# Editing a nanobody against TolA

The target is the cell envelope integrity protein TolA from Rheinheimera pacifica.

Target sequence: MIELVFSLLLAAPELEKKYEYCYKPNRCQMVNAVVYNTVLIRNQIQKFKPVLPAGLTCMVNLKLSPDGGITSISALNCDPQYSAMIIKGIVSASPFEMIPEAYSHVYDINLTISH

Starting nanobody, numbered sequentially along the chain: QVQLVESGGGLVQPGGSLRLSCAASGFTPGRYNESWVRQAPGEGFEWVSSINDDGKIKDGDSAKGRFTTSRDDAKNTLYLQMSNLQPEDTGVYYCATFYPGGGGGTAFSWGQGTQVTVSS

Computed backbone of the complex, before any changes:
């Protein structure tokens, strides 16, 4: 309820539907489509993320199409030695599952990756 | 580009307290929907709490009665005051912020996380 009456960015009537997201067996939360899709994308990227040396940080911008494909990806403030490997990992995680009513809220993603 | 940086994590004994901070840069001035999310090893991301653009707070079950979310709009900083911490609260704590993407749509940013370890 409250999440769907927020600002213009997240206060859309079509986001009243709740999705069950289980972060571990038998521990679930009811979330709106935007949260659900965000977690799906982040979990998928984490499965394909390469192991990096400790202390490295990389910021990645990712833009998605409605079918979950990558339309652009760029690495910002990344050690050049590892940027290609990070991008390859995220590309390997595509396409992402997209919930149609969430698309306009999750298509432009900024991730900070560190180890 | 909006960058989020979490800090304030550390090692604490059961029953202890920590205050986490999430500093945001690159924002157009304004209020946004912001959340705390955590991940324990081997698990998915658990939503902890959110604060909307009008300042209303919604807590997940794990936060009720123990954690307090607040925001300092002048500093563009989100806070999570955690009290009575238990080993089950161990994990990496992230902040996430949803904001205008500049092209009429919405974008979101997700920080690198700060480690909280609760151990005797």
């Amino acid at each position: 309820m409250i999440e769907l009456v927020f600002s213009l960015l997240l206060a859309a009537p079509e986001l009243e539907k709740k999705y069950e997201y289980c972060y571990k067996p038998n521990r679930c939360q009811m979330v709106n489509a935007v949260v659900y899709n965000t977690v799906l994308i982040r979990n998928q990227i984490q499965k394909f993320k390469p192991v990096l040396p400790a202390g490295l940080t990389c910021m990645v911008n990712l833009k998605l199409s409605p079918d979950g494909g990558i339309t652009s990806i760029s690495a910002l403030n990344c050690d050049p030695q590892y940027s290609a490997m990070i991008i390859k990992g995220i590309v390997s995680a595509s396409p992402f599952e997209m919930i149609p009513e969430a698309y306009s809220h999750v298509y432009d993603i900024n991730l900070t990756i560190s180890h | 580009q909006v960058q989020l940086v979490e800090s304030g994590g550390g090692l604490v004994q059961p029953g202890g307290s920590l205050r986490l901070s999430c500093a945001a840069s690159g924002f157009t001035p304004g209020r946004y929907n912001e959340s705390w999310v955590r991940q324990a090893p081997g698990e998915g991301f658990e939503w902890v709490s959110s604060i909307n653009d009008d300042g209303k707070i919604k807590d997940g079950d794990s936060a009720k009665g123990r954690f307090t979310t607040s925001r300092d709009d002048a500093k563009n900083t989100l806070y999570l005051q955690m009290s009575n911490l238990q080993p089950e609260d161990t994990g990496v704590y992230y902040c996430a912020t949803f904001y205008p993407g500049g092209g009429g749509g919405t974008a979101f940013s997700w920080g690198q996380g700060t480690q909280v370890t609760v151990s005797s």

Every structure and binding outcome here comes from prediction, and none has been measured.

## Phenylalanine in place of Asn33, glycine in place of Ala107

What happens when CDR1 gains a ring and CDR3 loses a methyl group? The pair is predicted to stabilize the complex. Asn33 lay against target Leu10, whereas Phe33 rests on Val35, a nonpolar helix residue that plausibly suits a ring. Gly107 only grazes target Asp108, which alanine pressed against, and binder Thr106 loses its backbone bond to target Ser104. This round cannot divide the credit, and both edits enter the incumbent, the design to beat.

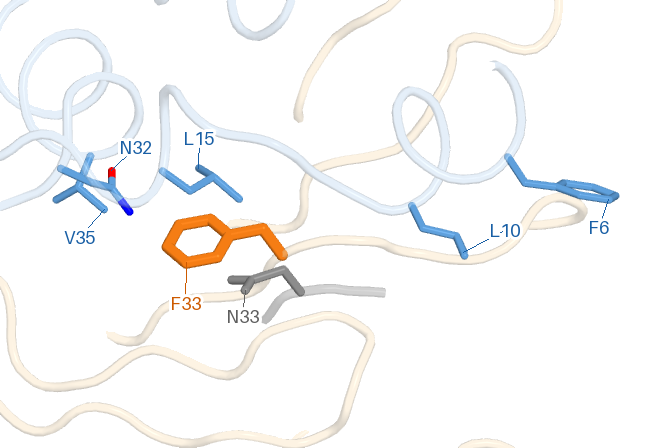
Phenylalanine in place of Asn33 near target Leu10, Leu15 and Val35, with the old side chain gray, the new one orange and target residues blue. These views use one predicted model apiece and draw its polar contacts as dashes; the text counts only contacts that most of the models share.

## Threonine in place of Ser50, phenylalanine in place of Ser109

Can serines in CDR2 and CDR3 be enlarged? These edits are predicted to be very harmful. Ser50 only brushed target Val35, and Ser109 target Asn110. The variant has no reliable placement on TolA, so its contacts cannot tell us why. The incumbent stays.

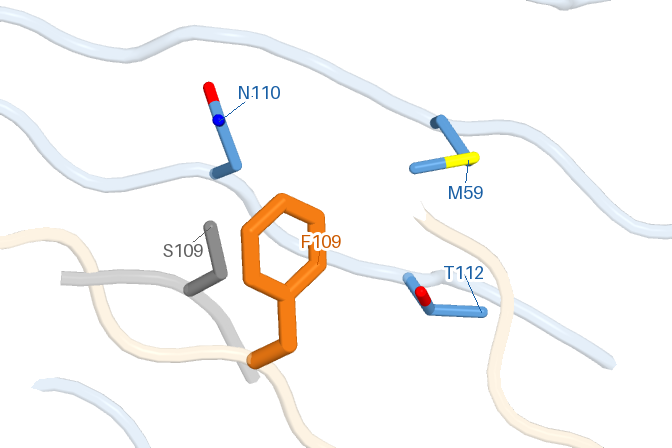
Phenylalanine in place of Ser109, with target Met59, Asn110 and Thr112.

## Tyrosine in place of Thr106, alanine in place of Gly107, leucine in place of Phe108

How does rewriting this stretch of CDR3 fare? It is predicted to destabilize the complex greatly, and is dropped. Thr106 and Gly107 made little contact, but Phe108 lay against target Thr38, Val106 and Ile109, its backbone paired with the target strand at Asp108 and Asn110. Disturbing that anchor may matter, though no trustworthy arrangement emerges to check.

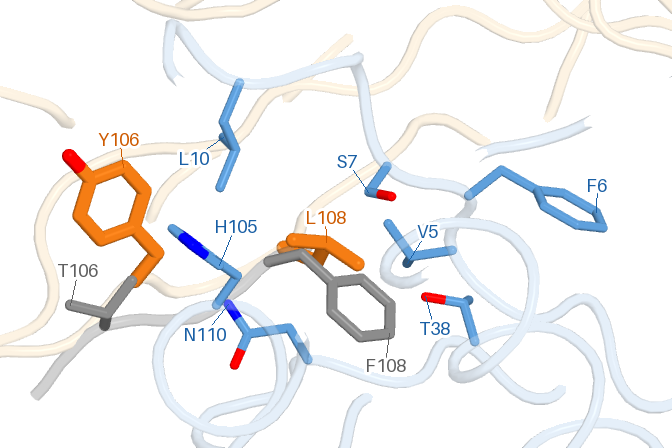
Leucine in place of Phe108 and tyrosine in place of Thr106, with target residues including Thr38, His105 and Asn110.

## Asparagine in place of Tyr99, serine in place of Gly104, asparagine in place of Gly105

What do small polar side chains do in CDR3? Together they are predicted to be helpful, and all join the incumbent. Tyr99 hydrogen-bonded to target Asn110; Asn99 instead makes a backbone hydrogen bond with target His105, and binder Val2 now meets Asn110. Ser104 and Asn105 form no lasting contacts. Replacing glycines may stiffen the loop, but no edit is tested alone.

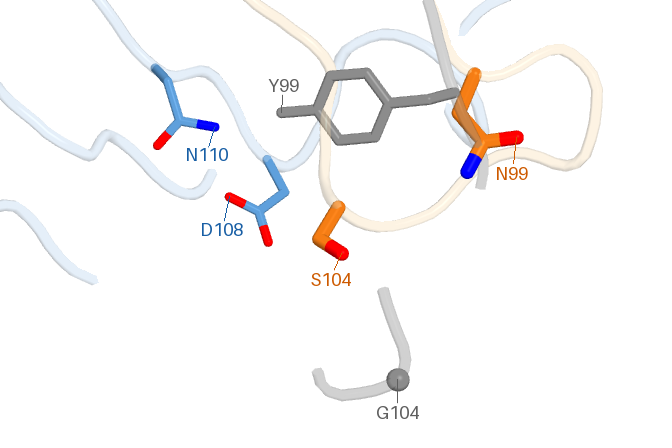
Asparagine in place of Tyr99 and serine in place of Gly104, with target Asp108 and Asn110.

## Leucine in place of Asn99, tyrosine in place of Phe108

Does CDR3 accept a greasier residue at 99 and a hydroxyl at 108? The combination is predicted to be harmful and is set aside. Leu99 loses the bond to target His105. In this incumbent, Phe108 nestles among target Thr38, Ile41, Arg42, Ile109 and Leu111, whereas Tyr108 lies against Val34 and Thr38. Its backbone partners slide from target Asn110 and Thr112 to Asp108 and Asn110. Either edit could be responsible.

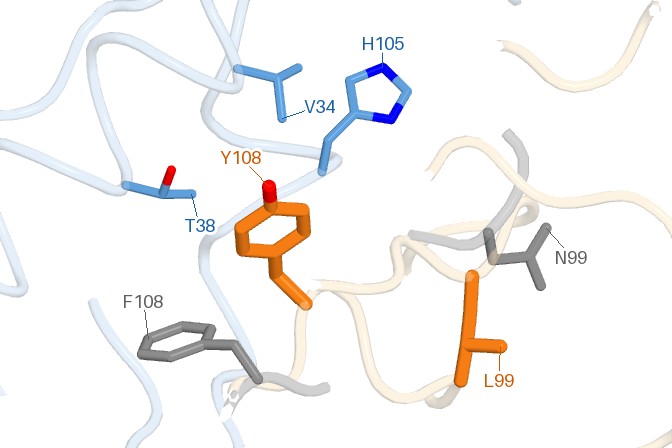
Tyrosine in place of Phe108 and leucine in place of Asn99 near target Val34, Thr38 and His105, with the old binder overlaid on the new pose.

## Asparagine in place of Phe98, asparagine in place of Ser104, isoleucine in place of Phe108

What if CDR3 gives up both phenylalanines? A large destabilization is predicted, so the incumbent stands. Phe98 covered target Val34, Thr38 and Val106, while Asn98, like Asn104, holds nothing steadily. Ile108 offers only backbone bonds. The binder moves, and its Phe33 leaves target Leu15 and Val35. Lost nonpolar contact probably outweighs a new hydrogen bond from binder Asn105 to target Asp108.

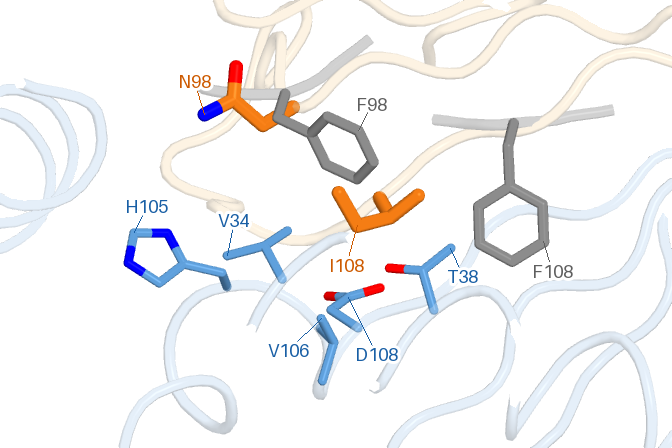
Isoleucine in place of Phe108 and asparagine in place of Phe98 near target Val34, Thr38 and Val106, with the old binder overlaid on the new pose.

## Aspartate in place of Phe108

Can an acid stand in for this CDR3 ring? The edit is predicted to stabilize the complex greatly, and it is carried forward. Phenylalanine lay against target Thr38 and Arg42, but aspartate hydrogen-bonds to the threonine and forms a salt bridge with the arginine. It also touches target Val106 and Ile109 and pairs its backbone with target Asp108 and Asn110.

The binder resettles, bringing its Tyr32 to target Glu14 and His105, and its Pro100 to His105, while Val2, Gln3 and Phe98 give up contacts. The likely lesson is that a site occupied by a ring can still have polar groups waiting for a partner.

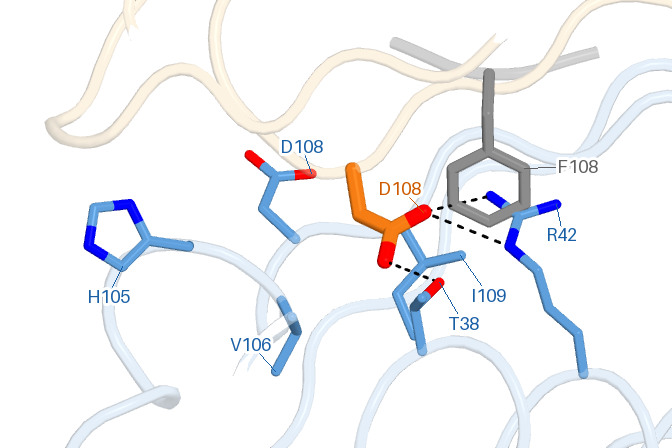
Aspartate in place of Phe108 near target Thr38, Arg42, Val106 and Ile109, with the old binder overlaid on the new pose.

## Tyrosine in place of Phe98, alanine in place of Gly101

Is there room in CDR3 for an extra hydroxyl and methyl? The additions are predicted to destabilize the complex and are not kept. Tyr98 still covers target Val34 and Thr38, but the backbone bond to His105 passes to binder Asn99. Ala101, like the glycine, hardly reaches TolA. Binder Pro100 leaves target His105, and binder Trp110 loses its hydrogen bond to Thr38, suggesting a less snug loop.

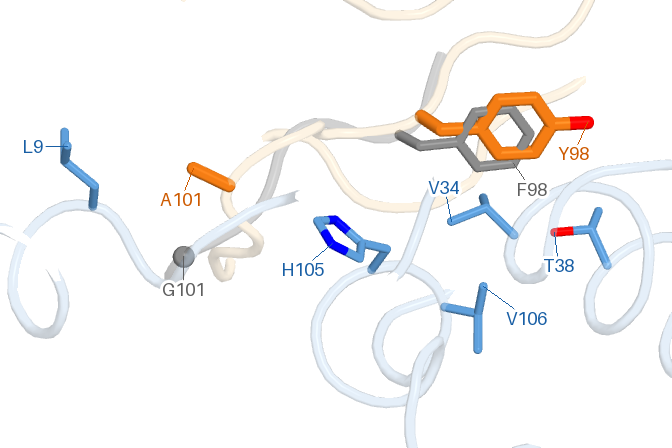
Tyrosine in place of Phe98 and alanine in place of Gly101, with target Val34, Thr38 and His105.

## Tyrosine in place of Ser50, phenylalanine in place of Ser109

What about rings at these CDR2 and CDR3 sites? They are predicted to be very harmful, leaving the incumbent unchanged. Tyr50 reaches target Val5, and Phe109 leans on target Asn110 without serine's hydrogen bond. As the binder repositions, its Tyr32 loses Glu14 and His105. Phe109 appears in both unfavorable serine pairs, which makes it a suspect, though it is never tested alone.

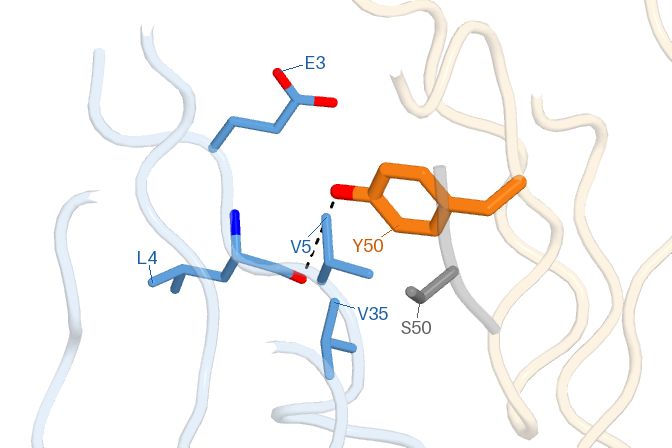
Tyrosine in place of Ser50, with target Glu3, Leu4, Val5 and Val35.

## Methionine in place of Phe33, tryptophan in place of Asp108

How about a flexible chain in CDR1 and a broad ring in CDR3? The prediction is strong destabilization, and neither edit survives. Phe33 had covered target Leu15, Val34 and Val35, and tryptophan cannot reproduce aspartate's salt bridge to target Arg42. Both losses are plausible causes, but the variant's position is too uncertain to interpret.

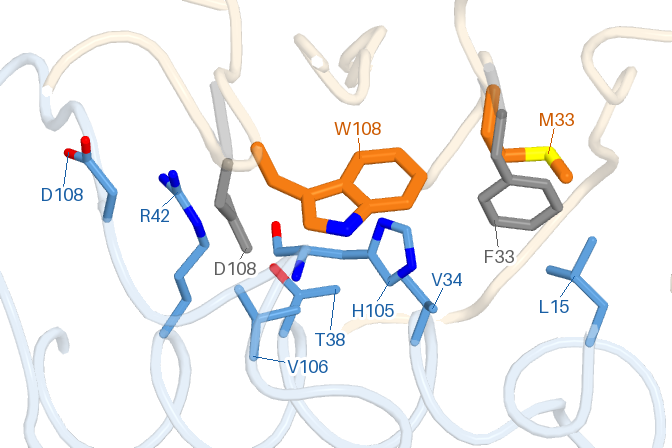
Methionine in place of Phe33 and tryptophan in place of Asp108, overlaid on the earlier pose near target Leu15, Val34 and Arg42.

## Asparagine in place of Phe33

What does restoring the original CDR1 residue do? It is predicted to be harmful, so phenylalanine remains. Asn33 has no lasting hold on target Leu15, Val34 or Val35. Binder Tyr32 and Pro100 lose contacts too, although Asn99 picks up target His105. This isolates the ring's value in the incumbent: it appears to cover the nonpolar patch and steady its neighbor.

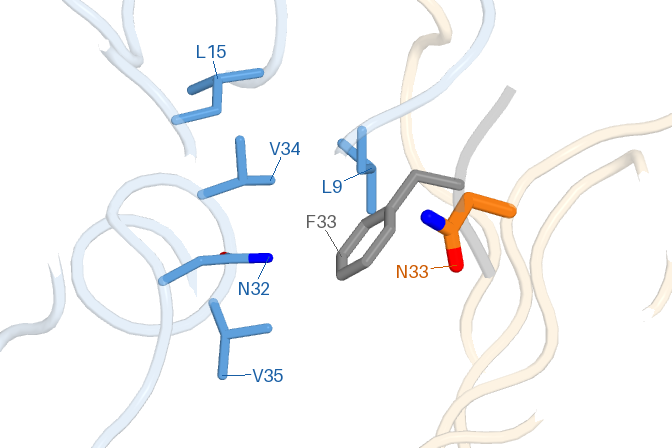
Asparagine in place of Phe33, with target Leu15, Val34 and Val35.

## Tryptophan in place of Thr106, tyrosine in place of Asp108

Will CDR3 take a pair of large aromatics? They are predicted to destabilize the complex severely and are discarded. Thr106 only skimmed target Asp108 and Asn110, while the binder's aspartate engaged Thr38 and Arg42. No dependable binding geometry is found, so lost charge cannot be separated from added bulk.

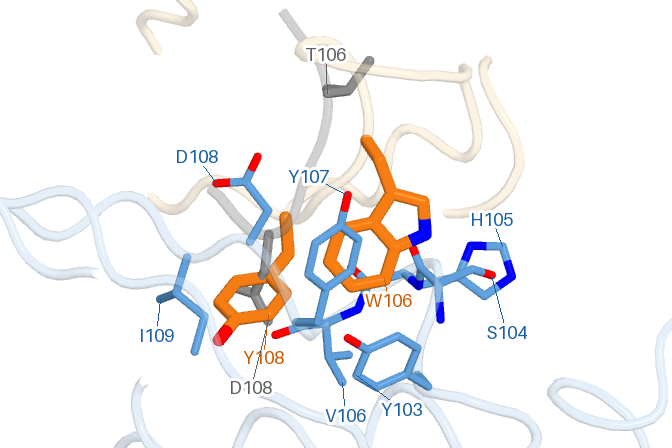
Tryptophan in place of Thr106 and tyrosine in place of Asp108, overlaid on the earlier pose beside target residues Tyr103 to Ile109.

## Valine in place of Phe33, leucine in place of Asn52, leucine in place of Gly107

What does an aliphatic residue in each CDR bring? The set is predicted to be very harmful, and the incumbent holds. Val33 loses the ring's nonpolar patch, and Leu52 finds no steady partner where asparagine grazed target Leu15. Leu107 gains target Asn110, but the binder shifts and its Tyr32 disengages. Added hydrophobicity seems of little use when it misses the patch.

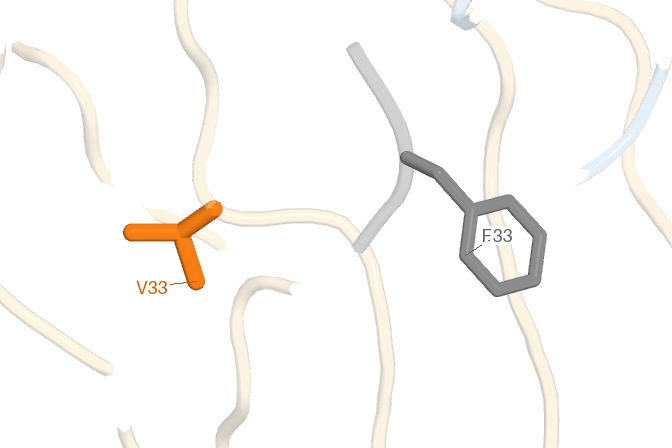
Valine in place of Phe33, with the old binder overlaid on the new pose and no target residue close enough to draw.

## Tyrosine in place of Asp108

How does this CDR3 tyrosine fare alone? It is predicted to destabilize the complex greatly and is rejected. The ring touches target Thr38 and Ile109, but the Arg42 salt bridge, the Thr38 hydrogen bond and the backbone bond to target Asp108 disappear. Binder Trp110 also loses its bond to Thr38. New contacts from binder Gln1, Gln3 and Phe98 apparently cannot compensate.

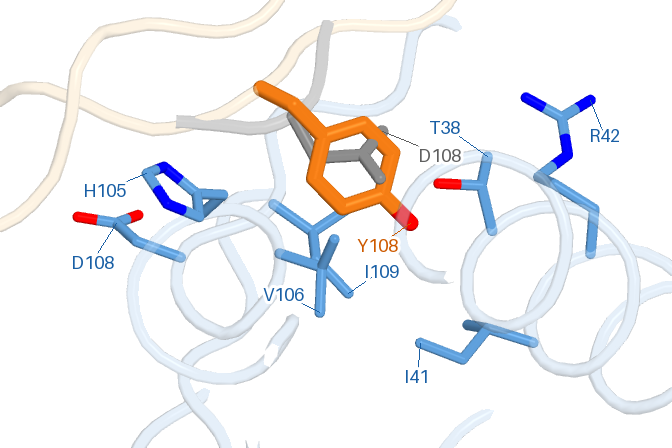
Tyrosine in place of Asp108, with target Thr38, Ile41, Arg42 and Ile109.

## Isoleucine in place of Phe33

Is a branched hydrophobe equivalent to the CDR1 ring? Isoleucine is predicted to be very harmful and is not adopted. It keeps no hold on target Leu15, Val34 or Val35, the binder moves, and its Tyr32 loses Glu14 and His105. The ring's reach and shape probably matter, though the contacts do not explain why isoleucine fares worse than asparagine.

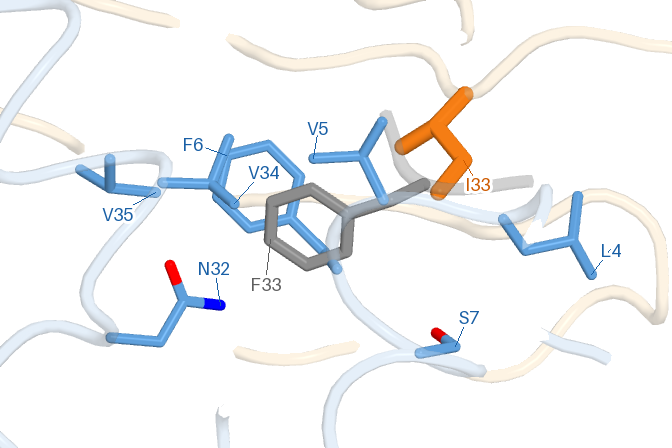
Isoleucine in place of Phe33, with target residues including Asn32, Val34 and Val35.

## Leucine in place of Asp108

What if this CDR3 residue keeps roughly its shape but loses its charge? A large destabilization is predicted, so aspartate stays. Leucine retains the backbone pairing and touches target Thr38, Val106 and Ile109, yet forms neither the Thr38 hydrogen bond nor the Arg42 salt bridge. Binder Lys58 also approaches the like charge of target Lys18. The comparison points to the carboxylate as the valuable feature.

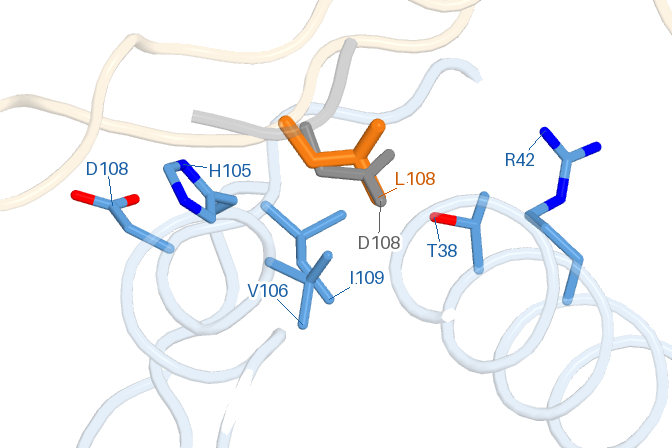
Leucine in place of Asp108, with target Thr38, Arg42, Val106 and Ile109.

## Proline in place of Phe33, aspartate in place of Gly101

What follows from a rigid residue in CDR1 and another acid in CDR3? The pair is predicted to be harmful and is left behind. Pro33 misses the nonpolar patch, and Asp101 only brushes target Ala11 and His105, forming no salt bridge. The binder reorients, and its Tyr32 and Pro100 lose contacts, echoing earlier replacements of Phe33.

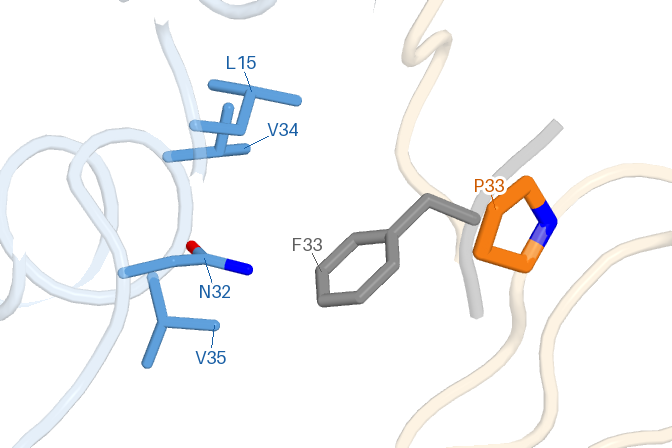
Proline in place of Phe33, with target Leu15, Val34 and Val35.

## Valine in place of Asp108

How does a smaller hydrophobe do at this CDR3 site? Valine is predicted to destabilize the complex, and the incumbent is retained. Backbone pairing and contact with target Ile109 persist, but the bonds to Thr38 and Arg42 go, as do binder Tyr32's contacts. Binder Trp110 gains a backbone bond to target Asn110, which may be why the cost is less than with leucine.

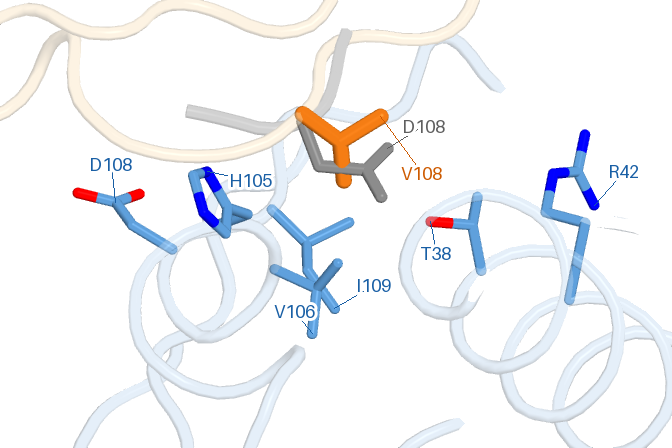
Valine in place of Asp108, with target Thr38, Arg42, Val106 and Ile109.

## The resulting design and what TolA favors

The best design carries Phe33, Asn99, Ser104, Asn105, Gly107 and Asp108. It is predicted to form a far more stable complex than the starting nanobody, with a confidently modelled interface.

Final sequence: QVQLVESGGGLVQPGGSLRLSCAASGFTPGRYFESWVRQAPGEGFEWVSSINDDGKIKDGDSAKGRFTTSRDDAKNTLYLQMSNLQPEDTGVYYCATFNPGGGSNTGDSWGQGTQVTVSS

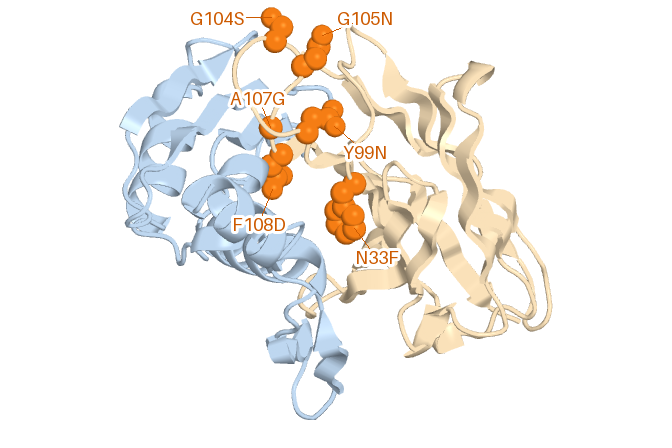
The whole final complex, with the target pale blue, the binder pale orange and side chains that differ from the start as orange spheres.

The predictions favor aspartate at binder position 108, facing target Thr38 and Arg42 while its backbone pairs with the target strand. At binder position 33 they favor phenylalanine over target Leu15, Val34 and Val35, beside Tyr32, which bonds to Glu14 and His105. Phe98 against target Val34 and Thr38, and Ser109 bonded to target Asn110, look worth keeping, although both were changed only alongside other edits.

The unedited framework also carries the modelled interface. Binder Glu43 forms a salt bridge with target Lys24, Gly44 and Glu46 bond to Tyr23, and Gln39 bonds to Gln46. The binder's aromatic Phe45, Trp47 and Trp110 cover the target surface from Val31 to Gln46.

The predictions disfavor uncharged hydrophobes at binder position 108, replacing the ring at 33 with a polar or aliphatic residue, and the tested combinations that add bulk at 50, 106 or 109.